# Substitutions in a minibinder for an IclR family regulator

The surface this binder covers combines helices, strands and loops, with hydrophobic side chains lying among charged ones. It belongs to an IclR family transcriptional regulator from Alphaproteobacteria, possibly a single domain of that protein.

Target sequence: MQIFDFFDEVGREAKASEIGGRLNFPQSSTSVLLNSLVEMGFLDYEERTRTFLPSPRIALLGSRLGAGPMRDGRVIRIMEALADRTGETIILAIRNGPYALDVKVIQGKQPNAIIIPQGQRRLAVRSAAGLALLKDEPDALIAALCRRANAESNDDTRIDLNQVRADLEYTRTYGYFFSRELAVGGVGAIAVPLQTGLDGGSRKFAIAVSGQVQEIALREADIVKAIKDEITSGLLPEQSPGV

Starting binder, 71 residues: DDDDEDEDEDDRALIRAIKSVMRRAQRLFEIAESDSDDEDDAEEFAAVVLEFMLDDIEKILRKSAERRRRR

Predicted starting complex, target first:
Amino acid sequence: MQIFDFFDEVGREAKASEIGGRLNFPQSSTSVLLNSLVEMGFLDYEERTRTFLPSPRIALLGSRLGAGPMRDGRVIRIMEALADRTGETIILAIRNGPYALDVKVIQGKQPNAIIIPQGQRRLAVRSAAGLALLKDEPDALIAALCRRANAESNDDTRIDLNQVRADLEYTRTYGYFFSRELAVGGVGAIAVPLQTGLDGGSRKFAIAVSGQVQEIALREADIVKAIKDEITSGLLPEQSPGV
Amino acid sequence: DDDDEDEDEDDRALIRAIKSVMRRAQRLFEIAESDSDDEDDAEEFAAVVLEFMLDDIEKILRKSAERRRRR
């Protein structure tokens, strides 16, 4: 149970004892959490009443996701299941301007799993996750992104716009893209677009399974099936009828 | 008066873990703000980062609470 769900429900400030009681945390853990959130500027503390309230900026950010699969942990559980099934490193990415940005990474458990730092970014047209994020974007945007990518590279790393168009068509047709060393030598990544539908359709994500290219290639069909299966089952409402 | 030394160390370790998660999230907030051409996109990105930061913190707190019950 997340602390900001509590504040959305009660719609007012609250004392530490009320917050800890609702979240079912020991009092010492609750105090550590609340003091840390105040220190970082996520909560405001009023000394006179000894109460806590989300800061205005954070309250606004918390409301933008609504009560969907990002907020209720379904996407995290999908990623954890994929890490368990594949042993490989799992990435959730979003598009930020010309980049795909890794907003969550679950490191693979196999000894030879690749290590990907959270917060790494790559040009969207040069990665499997980026191509998955771009699959429905206008061609004019794709051309502009390729021009920008080429302005930042030398001749050995030039992006062929016609190849990017073909890769996007593959992604639209087959629902995934397998990148072989496109972003990093020796690395293969299979990415699938993730659309939650519950957000009203604005935010797009991609889930990727990344590893050593030869190992990913040997398991391509199995990995694609695993990603699609986990997305399908994981986005269903928990124990509720589907829409 | 010395029985609380283990709890003080546990609290310090918990604080360090939570701050580590928050620092990683802060770096993502900064990347989103510096690279976005669209303020609405930056806010949606920041909301995703916030949600994952809170999930990580909740896991840390649940593990800490479980360890304290075993004592």
């Amino acid at each position: 149970m997340q602390i900001f769900d509590f504040f959305d429900e009660v719609g007012r400030e609250a004392k530490a004892s009320e917050i800890g009681g609702r979240l079912n945390f020991p009092q010492s853990s609750t105090s550590v959490l609340l003091n840390s959130l105040v220190e970082m500027g996520f909560l405001d503390y009023e000394e006179r009443t000894r109460t806590f309230l989300p800061s205005p900026r954070i309250a606004l950010l918390g409301s933008r996701l609504g009560a969907g699969p990002m907020r209720d942990g379904r996407v995290i559980r999908i990623m954890e299941a994929l890490a368990d099934r594949t042993g490989e490193t799992i990435i959730l990415a979003i598009r930020n301007g010309p980049y795909a940005l890794d907003v969550k990474v679950i490191q693979g458990k196999q000894p030879n799993a690749i290590i990907i730092p959270q917060g790494q970014r790559r040009l969207a047209v040069r990665s499997a996750a980026g191509l998955a994020l771009l699959k429905d974007e206008p061609d004019a945007l794709i051309a502009a992104l390729c021009r920008r990518a080429n302005a930042e590279s030398n001749d050995d790393t030039r992006i062929d716009l016609n190849q990017v168009r073909a890769d996007l068509e593959y992604t639209r047709t087959y629902g995934y893209f397998f990148s072989r060393e496109l972003a990093v030598g020796g690395v293969g990544a299979i990415a699938v677009p993730l659309q939650t539908g519950l957000d009203g359709g604005s935010r797009k994500f991609a889930i990727a399974v990344s590893g050593q290219v030869q190992e990913i290639a040997l398991r391509e069909a199995d990995i694609v099936k695993a990603i699609k299966d986990e997305i399908t089952s994981g986005l269903l409402p928990e124990q509720s009828p589907g829409v | 008066d010395d029985d609380d030394e283990d709890e003080d160390e546990d609290d310090r370790a918990l604080i360090r873990a939570i701050k580590s998660v928050m620092r990683r999230a802060q770096r993502l907030f900064e990347i989103a703000e510096s690279d976005s051409d669209d303020e609405d996109d930056a806010e949606e990105f920041a909301a995703v980062v916030l949600e994952f930061m809170l999930d990580d913190i909740e896991k840390i707190l649940r593990k800490s609470a479980e360890r304290r019950r075993r004592r």

All structures and binding outcomes here are computed, and none is measured in the lab. Each trial alters the parent sequence, meaning the best design so far. Substitutions always refer to the binder.

## Trial 1

I15E changes the binder's first helix and E51F its second. The starting design has no reliable pose, so the old contacts are unknown. In which direction does the pair push predicted binding?

Prediction: Sharply upward, and this becomes the parent sequence. F51 rests against target F4, G62, L65 and R71, while E15 meets target V32, near the like-charged E39. An aromatic ring plausibly suits that largely nonpolar patch better than a carboxylate, though neither substitution is tested alone.

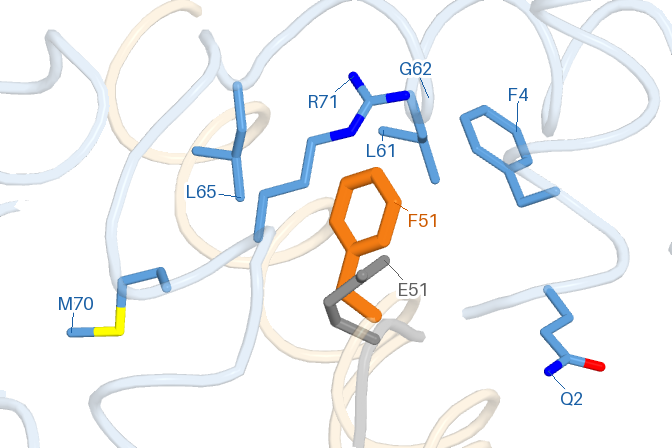
E51F beside target F4, G62, L65 and R71, with the old side chain gray, the new one orange and target residues blue. These views use one predicted model apiece and draw its polar contacts as dashes; the text follows the consensus of the predictions, so the two can differ.

## Trial 2

Binder E33 forms a salt bridge with target R57. Does modelled binding get better or worse with E33N?

Prediction: Much worse. N33 finds no lasting partner, and binder D11 and L14 leave target V32. Salt bridges appear elsewhere, but they apparently cannot make up for the lost charge pair and the shifted pose.

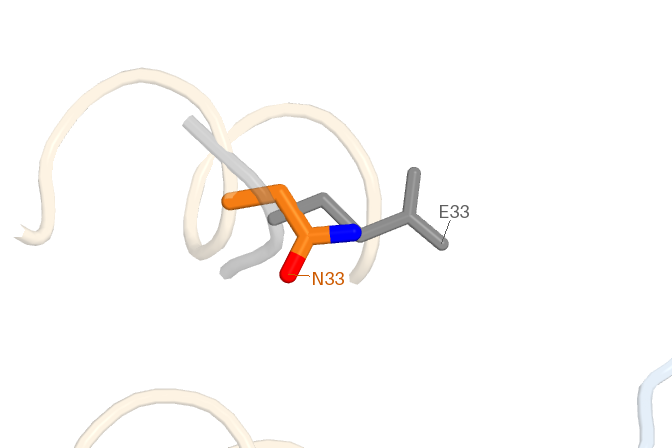
E33N, with the old binder laid onto the new pose and no target residue near enough to draw.

## Trial 3

Binder L50 sits against target F42, I58 and L61, while A65 has no stable contact. True or false: L50F with A65L is expected to outperform the parent sequence.

Prediction: False, it underperforms. F50 trades target L61 for F4, and binder L65 reaches target P26, while binder L28 and E44 lose contacts. The ring may be too bulky for its site, but the pairing leaves the cause uncertain.

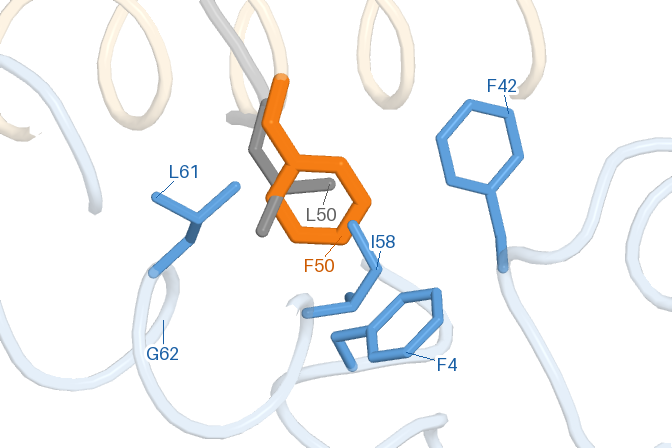
L50F among target F4, F42, I58 and L61.

## Trial 4

Binder L54 touches target M1, I3 and F4. Which way does L54I move computed binding?

Prediction: Downward. I54 keeps F4 but otherwise meets target Q2 and L37, and binder D11 and L14 lose target V32. Isoleucine branches closer to the backbone, which may unsettle the fit.

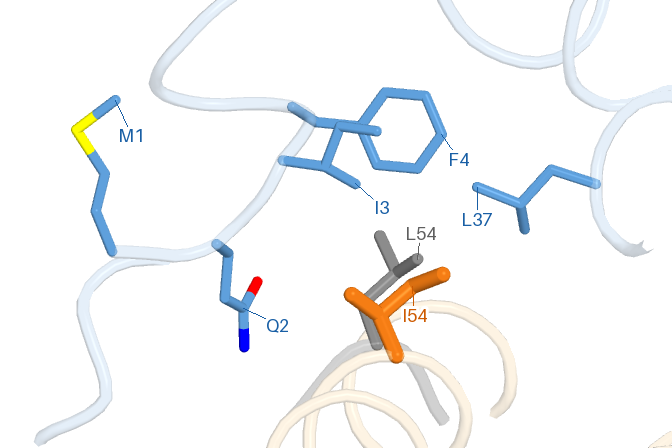
L54I with target residues M1 to F4 and L37.

## Trial 5

Binder I31 contacts target L101, and F51 lies against target F4, G62, L65 and R71. Is predicted binding better or worse with I31L and F51Y?

Prediction: Worse, most likely. L31 adds target R121 and a backbone hydrogen bond to N96. Y51 exchanges F4 and G62 for M70 and I76. Its hydroxyl may be unwelcome in nonpolar surroundings, although either substitution could be responsible.

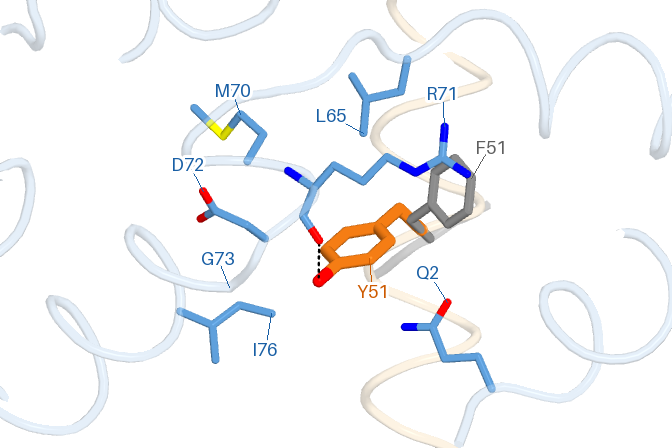
F51Y near target L65, M70, R71 and I76.

## Trial 6

This trial combines S36A, F45N, F52L and L54M. Binder S36 has no persistent partner, and F45 touches target I94, L101, V103 and R203. F52 meets target I76, L92 and K104, and L54 meets M1, I3 and F4. True or false: the variant beats the parent sequence in modelled binding.

Prediction: True, and all four carry forward. N45 keeps I94 and hydrogen-bonds to target N96, R203 and the R95 backbone. A36 grazes target N96 and G97, L52 trades L92 for V103, and M54 lies against Q2 and F4. Binder D35 also gains a salt bridge to target R121. The new polar contacts may explain the gain, but no substitution can claim it alone.

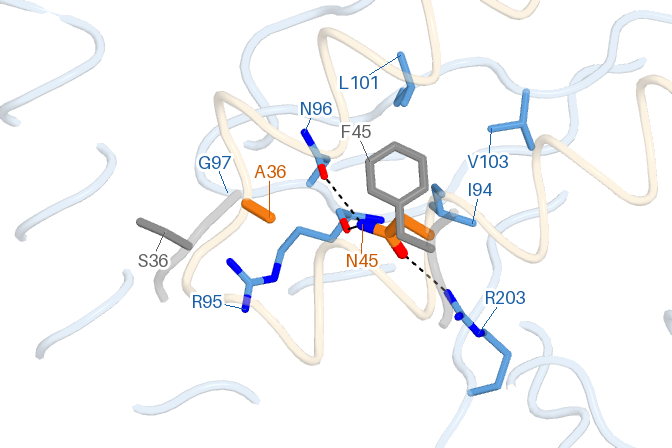
F45N and S36A beside target I94, R95, N96, G97 and R203.

## Trial 7

Binder I18 brushes target V32, L33 and S36, while D35 touches target Y99 and pairs with R121. In which direction do I18R and D35Y push predicted binding?

Prediction: Downward. R18 bonds to target S36 and E39, and Y35 contacts N96, Y99 and R121. However, a hydrogen bond replaces the R121 salt bridge, and binder D11 and L14 lose contacts. These losses may outweigh the additions.

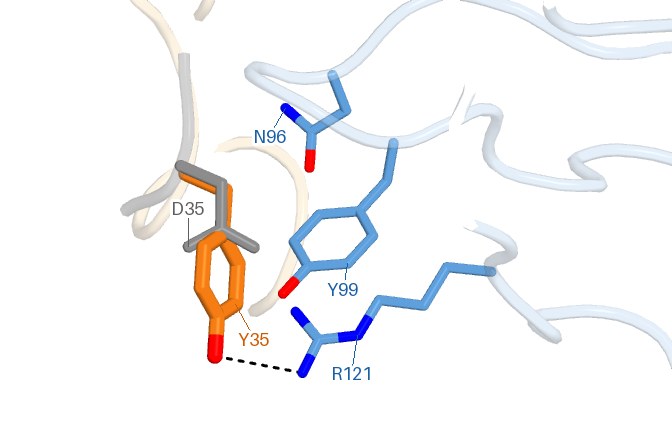
D35Y with target N96, Y99 and R121.

## Trial 8

Binder R23 skims target M40, while E43 touches target L61 and forms a salt bridge with R64. Do R23L and E43D make computed binding better or worse?

Prediction: Most likely neither, so the parent sequence stays. L23 settles against M40, and D43 pairs with target R57 instead. Exchanging one arginine partner for another may be an even trade.

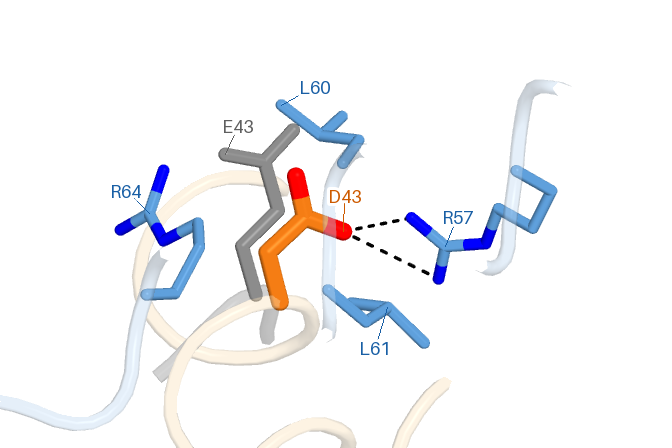
E43D near target R57, L61 and R64.

## Trial 9

Binder K19 forms a salt bridge with target E39. True or false: K19V is expected to bind better than the parent sequence.

Prediction: False, the two roughly tie. V19 only grazes target S36. The lost bridge seems to contribute little, as is common for charge pairs exposed to water.

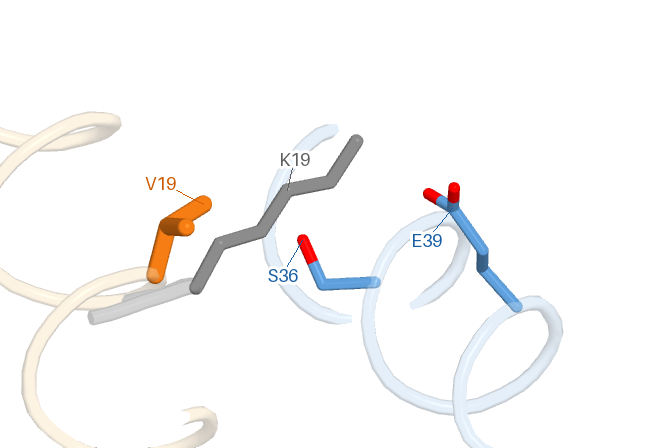
K19V beside target S36 and E39.

## Trial 10

Binder R62 lies against target F25. Where does R62L send modelled binding?

Prediction: Nowhere; it stays about level. L62 also touches F25, suggesting that a hydrocarbon surface suffices here, with or without charge.

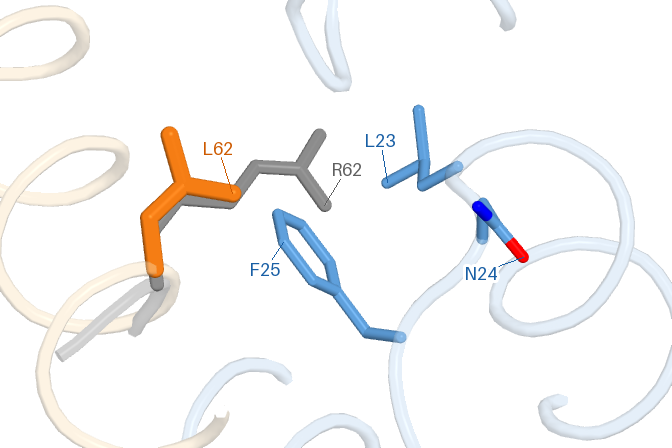
R62L next to target F25.

## Trial 11

This variant carries A36Y, E43D, F51L and L61Y. Binder A36 brushes target N96 and G97, and E43 touches target L61 and pairs with R64. F51 contacts target Q2, L65, M70 and R71, while binder L61 meets F25, S29 and L33. Does predicted binding get better or worse?

Prediction: Worse, most likely. Y36 reaches target G97, P98 and Y99, and Y61 adds P26 and a hydrogen bond to the S29 backbone. But D43 loses the salt bridge, L51 loses Q2, and binder D11 and L14 leave target V32. The smaller residue at 51 may matter, though the effects cannot be separated.

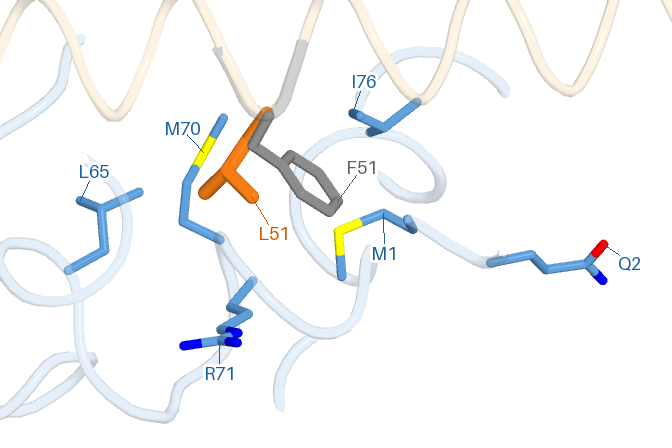
F51L with target Q2, L65, M70 and R71.

## Trial 12

Binder L28 rests on target L101 and G119. True or false: L28H outperforms the parent sequence in computed binding.

Prediction: False, it underperforms. H28 hydrogen-bonds to the backbone of target D102 and G119 and touches V103, but gives up L101. Those bonds probably fail to repay the cost of taking a polar ring out of water.

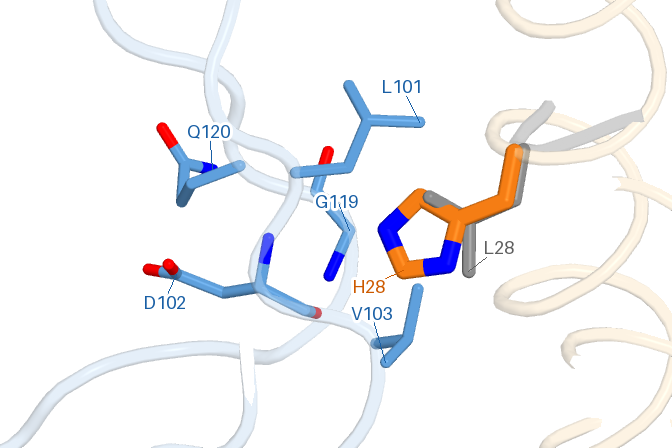
L28H among target L101, D102, V103 and G119.

## Trial 13

Binder D41 holds no steady contact with the target. In which direction does D41Q push predicted binding?

Prediction: Upward, making this the parent sequence. Q41 hydrogen-bonds to the backbone of target R95 and G97 and lies against N96. Glutamine reaches farther than aspartate and can both donate and accept hydrogen bonds, which likely suits this stretch of backbone.

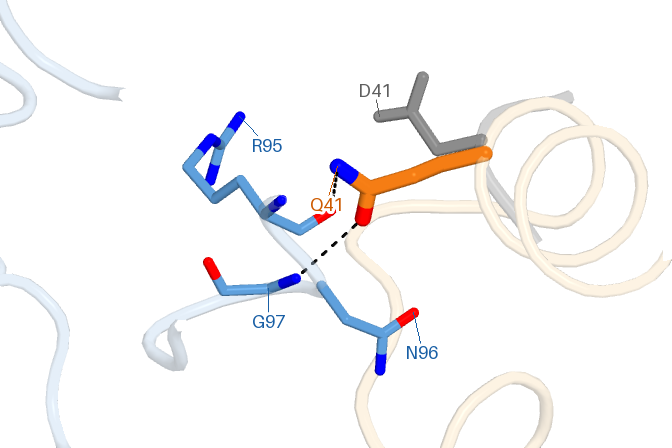
D41Q alongside target R95, N96 and G97.

## Trial 14

Binder I18 only lightly touches target V32, L33 and S36. Is modelled binding better or worse with I18L?

Prediction: Most likely neither. L18 sits more firmly against V32 and L33, but the added contact brings no evident benefit and is not kept.

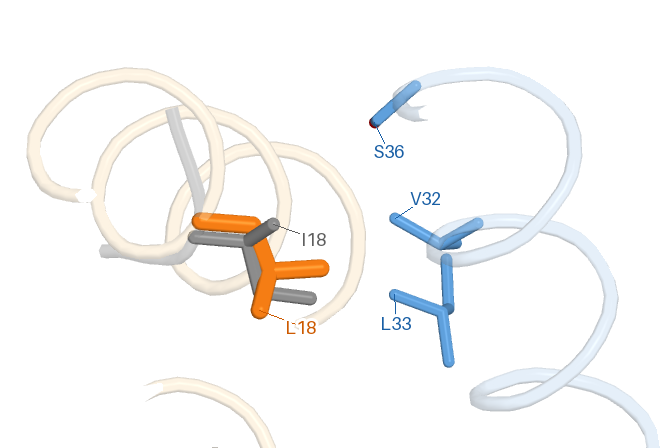
I18L near target V32, L33 and S36.

## Trial 15

Binder A65 touches target P26. True or false: A65L alone is expected to outperform the parent sequence.

Prediction: False, they are about equal. Binder L65 adds target F25, while E15 loses target V32. This tolerance points toward L50F as the problem in trial 3, although the parent sequence has changed since then.

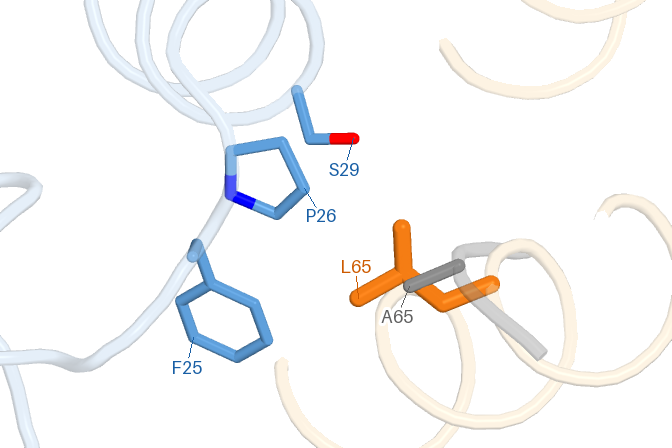
A65L beside target F25 and P26.

## Trial 16

Binder D55 contacts target I76, and S64 skims target S29. Which way do D55H and S64Y move computed binding?

Prediction: Neither way, so the parent sequence stands. H55 keeps I76, and Y64 finds no stable partner. Neither ring appears to add anything useful.

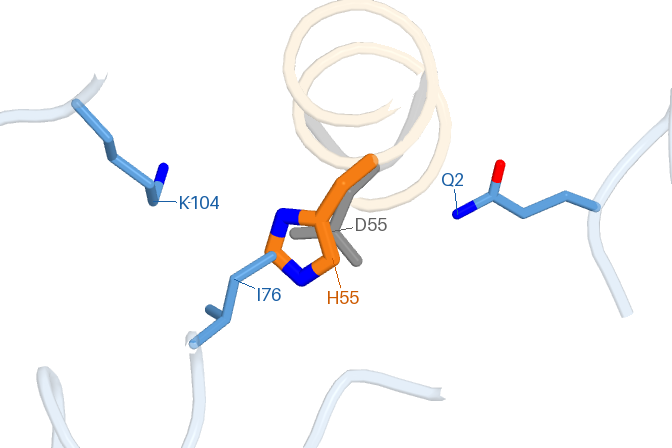
D55H with target Q2, I76 and K104.

## What this target wants

The best design comes from trial 13 and carries I15E, S36A, D41Q, F45N, E51F, F52L and L54M. It has a confidently modelled interface and is predicted to bind far better than the start.

Final binder: DDDDEDEDEDDRALERAIKSVMRRAQRLFEIAESDADDEDQAEENAAVVLFLMMDDIEKILRKSAERRRRR

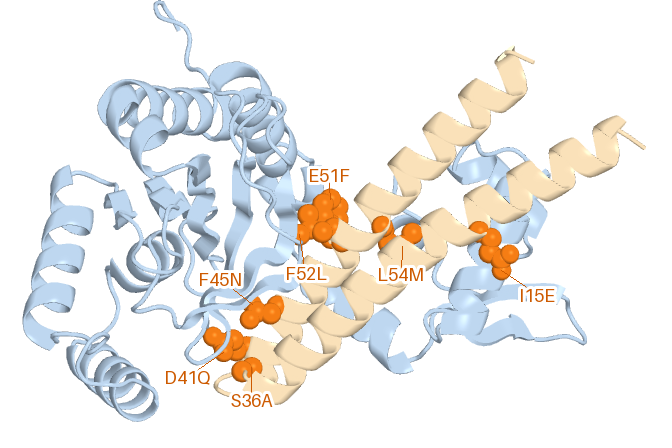
The final complex, with the target pale blue, the binder pale orange and side chains that differ from the start as orange spheres.

The predictions favor a hydrophobic center on the binder's second helix: L50 against target F4, F42 and I58, F51 against L65, M70 and R71, L52 against I76 and V103, and M54 against F4. On the first helix, they favor leucine at 28, beside target L101.

Around this center, they favor neutral amides at binder 41 and 45, bonding to target R95 through G97, and acids at 33 and 35, facing target R57 and R121. The evidence is clearest for positions 28, 33 and 41, each tested alone. Binder positions 18, 19, 62 and 65 tolerate the aliphatic replacements tried, without predicted gain.

The predictions argue against asparagine at 33, isoleucine at 54 and histidine at 28. Phenylalanine at 50, tyrosine or leucine at 51, arginine at 18 and tyrosine at 35 are also suspect, though each is tested only alongside other substitutions.